# An antibody Fv against a maleylpyruvate isomerase N-terminal domain

Our starting design is an antibody Fv that rests its long CDR-H3 loop on a largely hydrophobic patch, with CDR-H1, CDR-H2 and CDR-L3 meeting polar residues nearby. The target is a maleylpyruvate isomerase N-terminal domain-containing protein from Actinomycetes. All structures and effects here are computed by a model, not measured.

Target sequence: MMIFGPAIDTRPLFPRERRALLDLLGSLDPRDWARPTVCPGWNVHDVVGHVLNDYLRRLSGSRDGHGGAIFVGDETLPAYLARTNEEFVRAIRQCSPQVMIELLAHLGPKLDAL

Starting design: VH: QVQLQESGPGLVKPSETLSLTCTVSGGSISSNGFDWGWIRQPPGKGLEWIGSIHYGGSANYNPSLKSRVTISVDTSKNQFSLKMNSMTAADTAVYYCAREEYIITISISSHLFMDADYWGQGTLVTVSS VL: QSALTQPPSVSGAPGQRVAISCTGSSAKSGGPLVVHWYQQLPRTAPKLLIYGNFKRASGVPDRFSGSQSGTSASLVITGLQPEDEADYFCQSYEYRTRISVFGTGTKVTVL

This is the structural model for those sequences.
Amino acid sequence: MMIFGPAIDTRPLFPRERRALLDLLGSLDPRDWARPTVCPGWNVHDVVGHVLNDYLRRLSGSRDGHGGAIFVGDETLPAYLARTNEEFVRAIRQCSPQVMIELLAHLGPKLDAL
Amino acid sequence: QVQLQESGPGLVKPSETLSLTCTVSGGSISSNGFDWGWIRQPPGKGLEWIGSIHYGGSANYNPSLKSRVTISVDTSKNQFSLKMNSMTAADTAVYYCAREEYIITISISSHLFMDADYWGQGTLVTVSS
Amino acid sequence: QSALTQPPSVSGAPGQRVAISCTGSSAKSGGPLVVHWYQQLPRTAPKLLIYGNFKRASGVPDRFSGSQSGTSASLVITGLQPEDEADYFCQSYEYRTRISVFGTGTKVTVL
């Protein structure tokens, strides 16, 4: 988890941990964002997009009580999560690294207030 | 399996320019996730990183050497090269080329680090009159 | 620029445990020290041994391990064997400046 590719922490980052993440992301150049990760099919940009999705889901779901995407057919919970995670990652590829960093920085303190 | 092999002259006169080439085999120099580096070791002494290059041409250099070092890449030959101007006796060393692997973690311990996971066998360069 | 200091030498008898420290200077980038370890057998190129403080490279025996605390890291060799007699170097990378630094090196002697 700590030394290989993107590890997706299921808990909100403490403020110090978020500052380290944002400092790292702000130091990356365009080549770094395209580098592969241990998550098959996801480069650095995709993994950061997935982290942003987690921020959005925690605020929208846990804080605001908004229902997420609808289960389709008879899909299991693991299949639902795999599908919705992949859908978001693909959609957020339109978003620049700078905008993703700004959103993480903006939303992070709101997670701390939960 | 990626392999790296240095080539170039073993003897260089003072004030002249060293030119070394590293040939990469068993893998592509254009692979994402890697850069290509030069490291040297004076006889009986420690390792000194010289610099690294991305296959697109972007390079980073050891600040102490930057004024006289140029690293370049030729993707069509699967090679990268080192030029070092104004050689002196202090530059006598074994010169290694290496593949540099970039690893990023995005977690509670976010970090970017780089290791040299494959090395060439090294080539001794002697600077003497 | 930041320096990585290692003891010049350590020694041990076959079967013993030896440890090699790698200590960063006061000019650190912030965050925990992350180092990689290389083994250099006589008249050979260095070989990656441990990366990211703790992870063994492919083919490296489990008697080699790494640890980290504060501005210091260590390479530990348990069950020391004659073939472990070599020079060992740590290395760190500062991603903000894109500069790599090697430690001063440690000679391990097997008695």

Numbering is sequential along each chain. In CDR-H3, heavy-chain I104, I106 and S110 cover target L21, L24, L28, V44 and V47. Heavy-chain D35 pairs with target R35, while light-chain R96 and R98 reach target D23, D29 and D32. We compare each step with the baseline, the best design so far.

## Step 1

We begin with heavy-chain G33N + light-chain R98I. The glycine grazes target R35 and P36. The arginine forms salt bridges with target D29 and D32 and a hydrogen bond to the S27 backbone, though it lies near the like-charged R35.

The predicted effect is strongly negative, and no reliable pose emerges. Isoleucine cannot pair with aspartates, a plausible cause, but the asparagine may contribute.

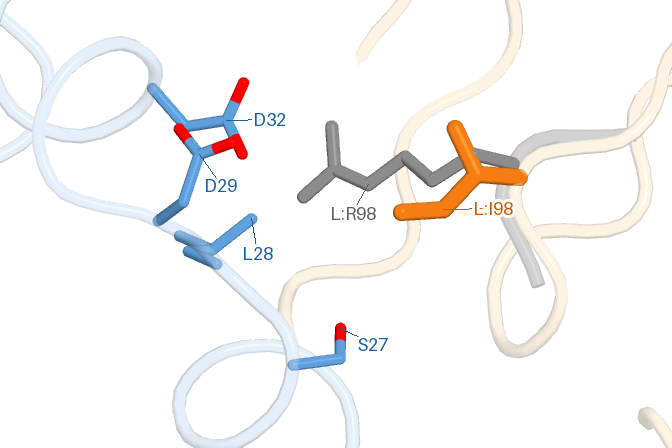
Light-chain R98I, laid onto the earlier design's pose near target S27, D29 and D32, with the old side chain gray, the new one orange and target residues blue. The close-ups each come from a single predicted structure, whose polar contacts are dashed; the text goes by what most predictions agree on, which may be fewer bonds.

## Step 2

Heavy-chain F34Y adds a hydroxyl to a ring that only brushes target R35.

Here the predicted effect is neutral, so the baseline stays. Tyrosine makes the same faint contact, suggesting that the hydroxyl finds little to do. Elsewhere, light-chain R96 loses its salt bridge to target D23.

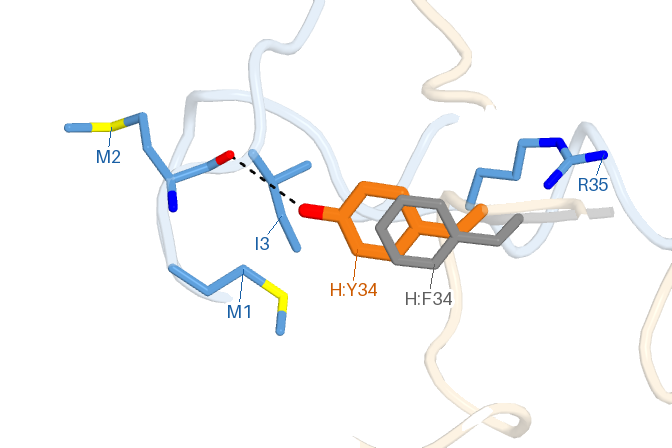
Heavy-chain F34Y beside target M1, M2, I3 and R35.

## Step 3

Next comes heavy-chain T105S + light-chain K55R + light-chain R98K. The threonine lies against target I3 and F4, the lysine has no lasting contact, and the arginine bridges target D29 and D32.

Together they have a strongly negative predicted effect, leaving the pose uncertain. Lysine keeps the charge but may not span two aspartates as arginine's branched tip can. Serine also gives up a methyl group, so we cannot assign the blame.

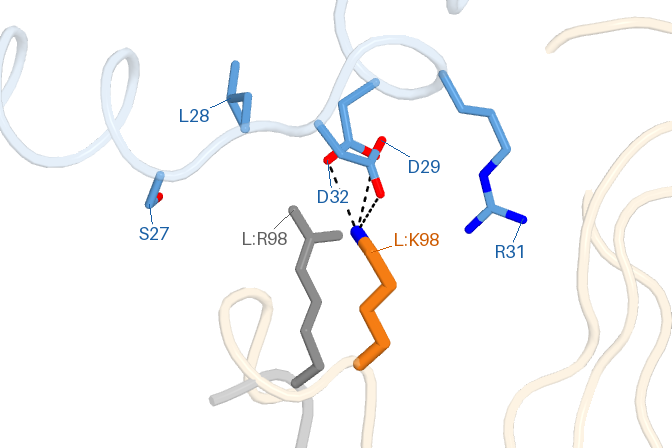
Light-chain R98K among target S27, D29, R31 and D32.

## Step 4

Heavy-chain S107T + L112I alters two CDR-H3 residues. The serine skims target L13, and the leucine skims target L24, L28 and D32.

The predicted effect is negative, with no dependable pose to inspect. Both new side chains branch next to the backbone, which might restrict the loop's shape.

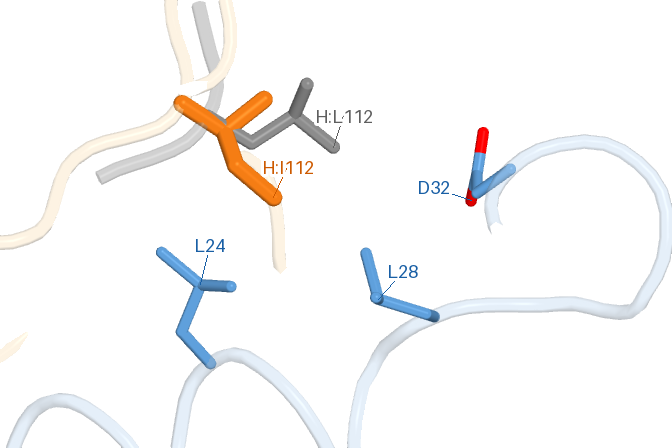
Heavy-chain L112I near target L24, L28 and D32.

## Step 5

Heavy-chain A116I enlarges a CDR-H3 residue that has no consistent contact with the target.

Its predicted effect is positive, and it enters the baseline. Isoleucine makes no steady contact either. Light-chain R98 no longer sits near target R35, while light-chain R96 loses its bridge to target D23. The contacts offer no clear explanation, though the larger residue may brace the loop.

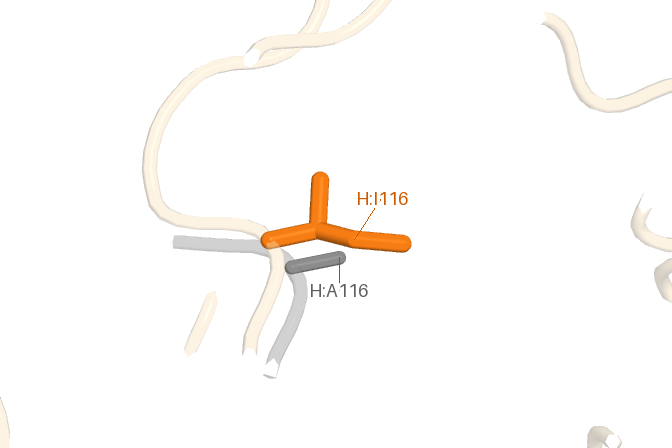
Heavy-chain A116I, with no target residue close enough to draw.

## Step 6

Light-chain Y95R replaces a ring that leans on target L24 and S27, in the same helix as D23.

We get a positive predicted effect and a new baseline. Arginine keeps both contacts, adding a salt bridge to target D23 and a hydrogen bond to S27. It probably suits this spot because its stem can cover the leucine while its tip reaches polar partners. Light-chain R96 regains target D23 and light-chain R98 settles against target D29, although heavy-chain I104 lets go of target L24 and L28.

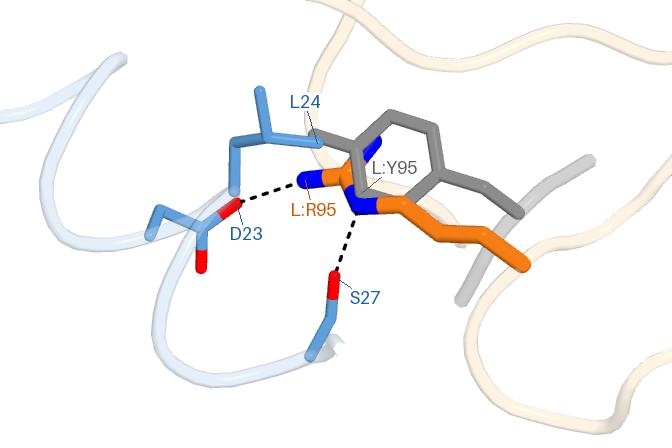
Light-chain Y95R with target D23, L24 and S27.

## Step 7

Now consider heavy-chain I108P, where the isoleucine rests against target E17.

The predicted effect is negative, and we keep isoleucine. Proline hardly reaches E17, and light-chain R98 stops packing against target D29. Lost surface contact or a stiffer backbone could account for this.

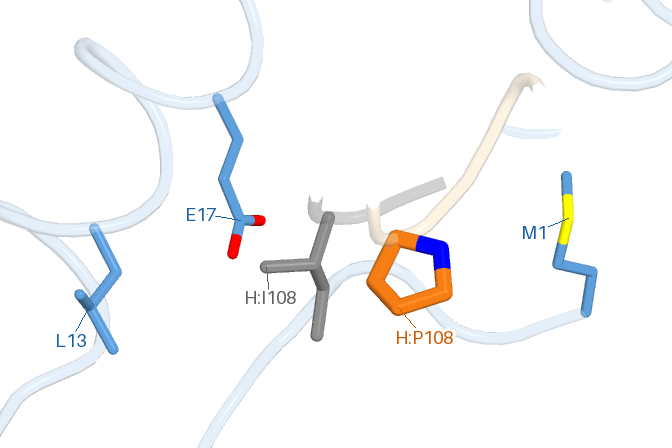
Heavy-chain I108P near target M1, L13 and E17.

## Step 8

Heavy-chain N32R + G33T takes us to CDR-H1. The asparagine contacts target A34 and makes a backbone hydrogen bond with R35, while the glycine grazes target R35 and P36.

For this pair, the predicted effect is strongly negative. Threonine gains contact with target P36, but arginine only brushes A34, R35 and P36, and the hydrogen bond disappears. Light-chain R98 also loses its packing against target D29. A new positive charge beside target R35 may be unwelcome, though neither substitution is tested alone.

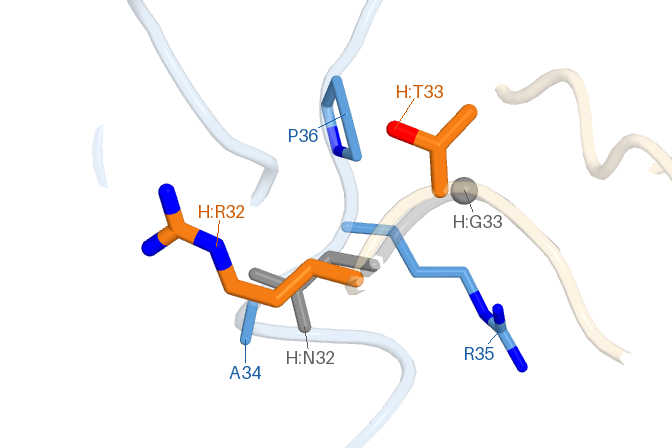
Heavy-chain N32R + G33T facing target A34, R35 and P36.

## Step 9

In heavy-chain G33A + L112M, both original residues make only light contact: glycine with target R35 and P36, leucine with target L24, L28 and D32.

The predicted effect is positive, and both substitutions carry forward. Alanine now sits against target P36 and methionine against target D32. A methyl group and a flexible, unbranched chain may each fill a small gap, but we cannot divide the credit.

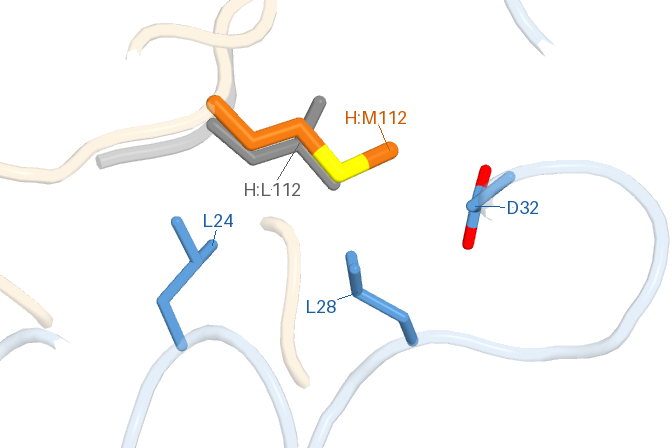
Heavy-chain L112M alongside target L24, L28 and D32.

## Step 10

Heavy-chain A33G + D35E changes the alanine on target P36 and an aspartate that now bridges both target R31 and R35.

A strongly negative predicted effect follows, and the model settles on no trustworthy pose. Earlier baselines tolerate glycine, so suspicion falls on glutamate, whose extra length may misplace the charge. Losing the alanine could matter too.

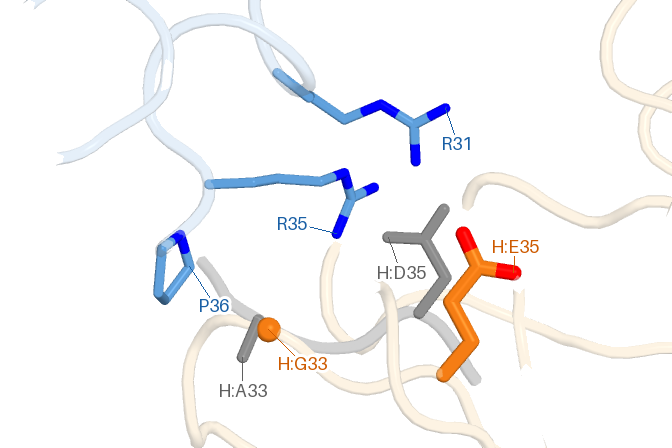
Heavy-chain D35E + A33G by target R31, R35 and P36.

## Step 11

We turn to heavy-chain H54W + heavy-chain S110W + light-chain R95F. The histidine lies against target R31 and the serine against target L21. The arginine contacts target D23, L24 and S27.

The predicted effect is strongly negative, and the pose shifts. Heavy-chain W54 keeps target R31, and heavy-chain W110 spreads across target L21, L24, V47, V48 and V51. However, heavy-chain I106 leaves target L21 and heavy-chain I108 leaves target E17. Light-chain F95 retains the packing but neither polar bond. Bulk may displace the loop, and the lost bonds probably add to the cost.

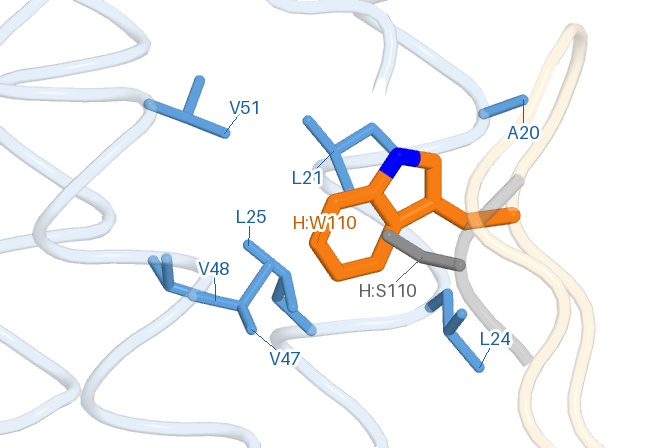
Heavy-chain S110W amid target L21, L24, V47, V48 and V51.

## Step 12

Heavy-chain I103E + S107G + H111Y lies wholly within CDR-H3. The isoleucine and serine have no stable target contact, and the histidine just touches target L24.

This combination has a positive predicted effect and becomes the baseline. Glutamate makes no steady contact, glycine skims target L13, and tyrosine skims target L24. These contacts do not explain the gain, which might come from the loop's shape.

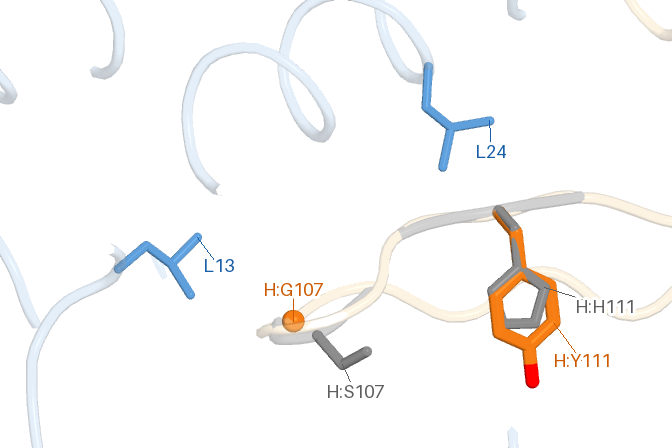
Heavy-chain H111Y + S107G near target L13 and L24.

## Step 13

Heavy-chain Y102F removes the hydroxyl from a ring lying against target R35.

The predicted effect is neutral, and tyrosine stays. Phenylalanine holds the same contact, suggesting that the ring is what counts. Heavy-chain S58 gains a backbone hydrogen bond with target R31, without evident benefit.

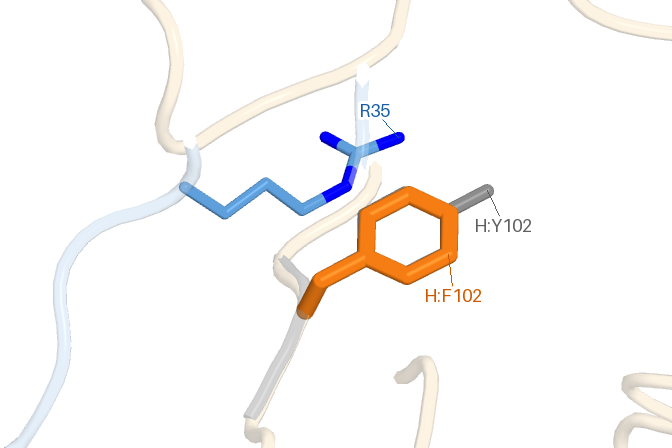
Heavy-chain Y102F next to target R35.

## Step 14

Light-chain R96P replaces an arginine that forms a salt bridge with target D23.

Its predicted effect is negative, so the baseline stands. Proline makes no lasting contact. Light-chain R95 also loses its bridge to target D23 and its packing against S27, and light-chain R98 loses its hydrogen bond to the target S27 backbone. Since the R96 bridge vanishes without a net penalty in steps 2 and 5, this wider disturbance of CDR-L3 is the likelier cause.

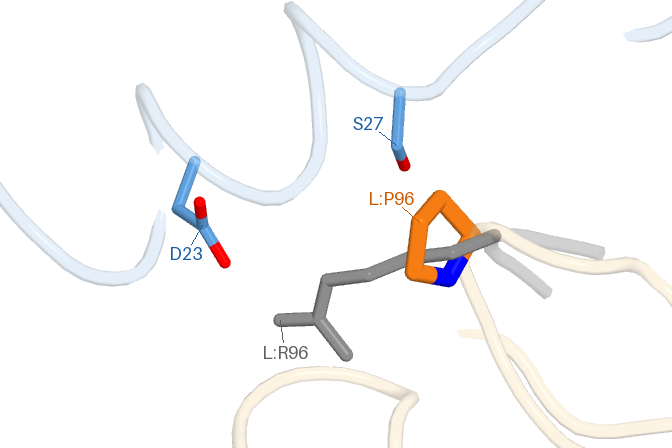
Light-chain R96P beside target D23 and S27.

## What this target wants

The best design comes from step 12. It carries heavy-chain G33A + I103E + S107G + H111Y + L112M + A116I and light-chain Y95R, with a confidently modelled interface and a large predicted improvement over the start.

Final design: VH: QVQLQESGPGLVKPSETLSLTCTVSGGSISSNAFDWGWIRQPPGKGLEWIGSIHYGGSANYNPSLKSRVTISVDTSKNQFSLKMNSMTAADTAVYYCAREEYEITIGISSYMFMDIDYWGQGTLVTVSS VL: QSALTQPPSVSGAPGQRVAISCTGSSAKSGGPLVVHWYQQLPRTAPKLLIYGNFKRASGVPDRFSGSQSGTSASLVITGLQPEDEADYFCQSYERRTRISVFGTGTKVTVL

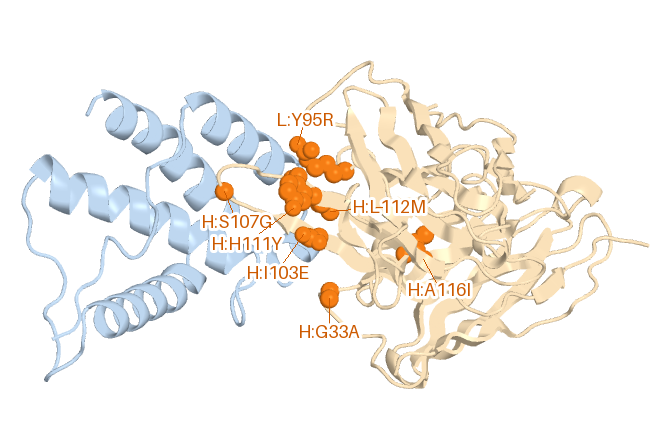
The whole final complex, with the target pale blue, the binder pale orange and side chains that differ from the start as orange spheres.

The predictions favor arginines at light-chain 95, 96 and 98, facing target D23, S27, D29 and D32. Opposite target R31 and R35, they favor a short acidic side chain at heavy-chain 35 and an aromatic ring at heavy-chain 102. Isoleucines at heavy-chain 104, 106 and 108 supply packing against target V44, L21, V47 and E17.

Around this core, the favored design has heavy-chain N32 and A33 against target A34 and P36, and heavy-chain M112 against target D32, though these are only tested in combinations. Isoleucine at heavy-chain 116 helps without steady target contact.

The predictions argue against proline at heavy-chain 108 or light-chain 96. Less certainly, because the substitutions come in groups, they disfavor replacing light-chain R98, lengthening heavy-chain D35, and placing arginine at heavy-chain 32 or a bulky ring at heavy-chain 110.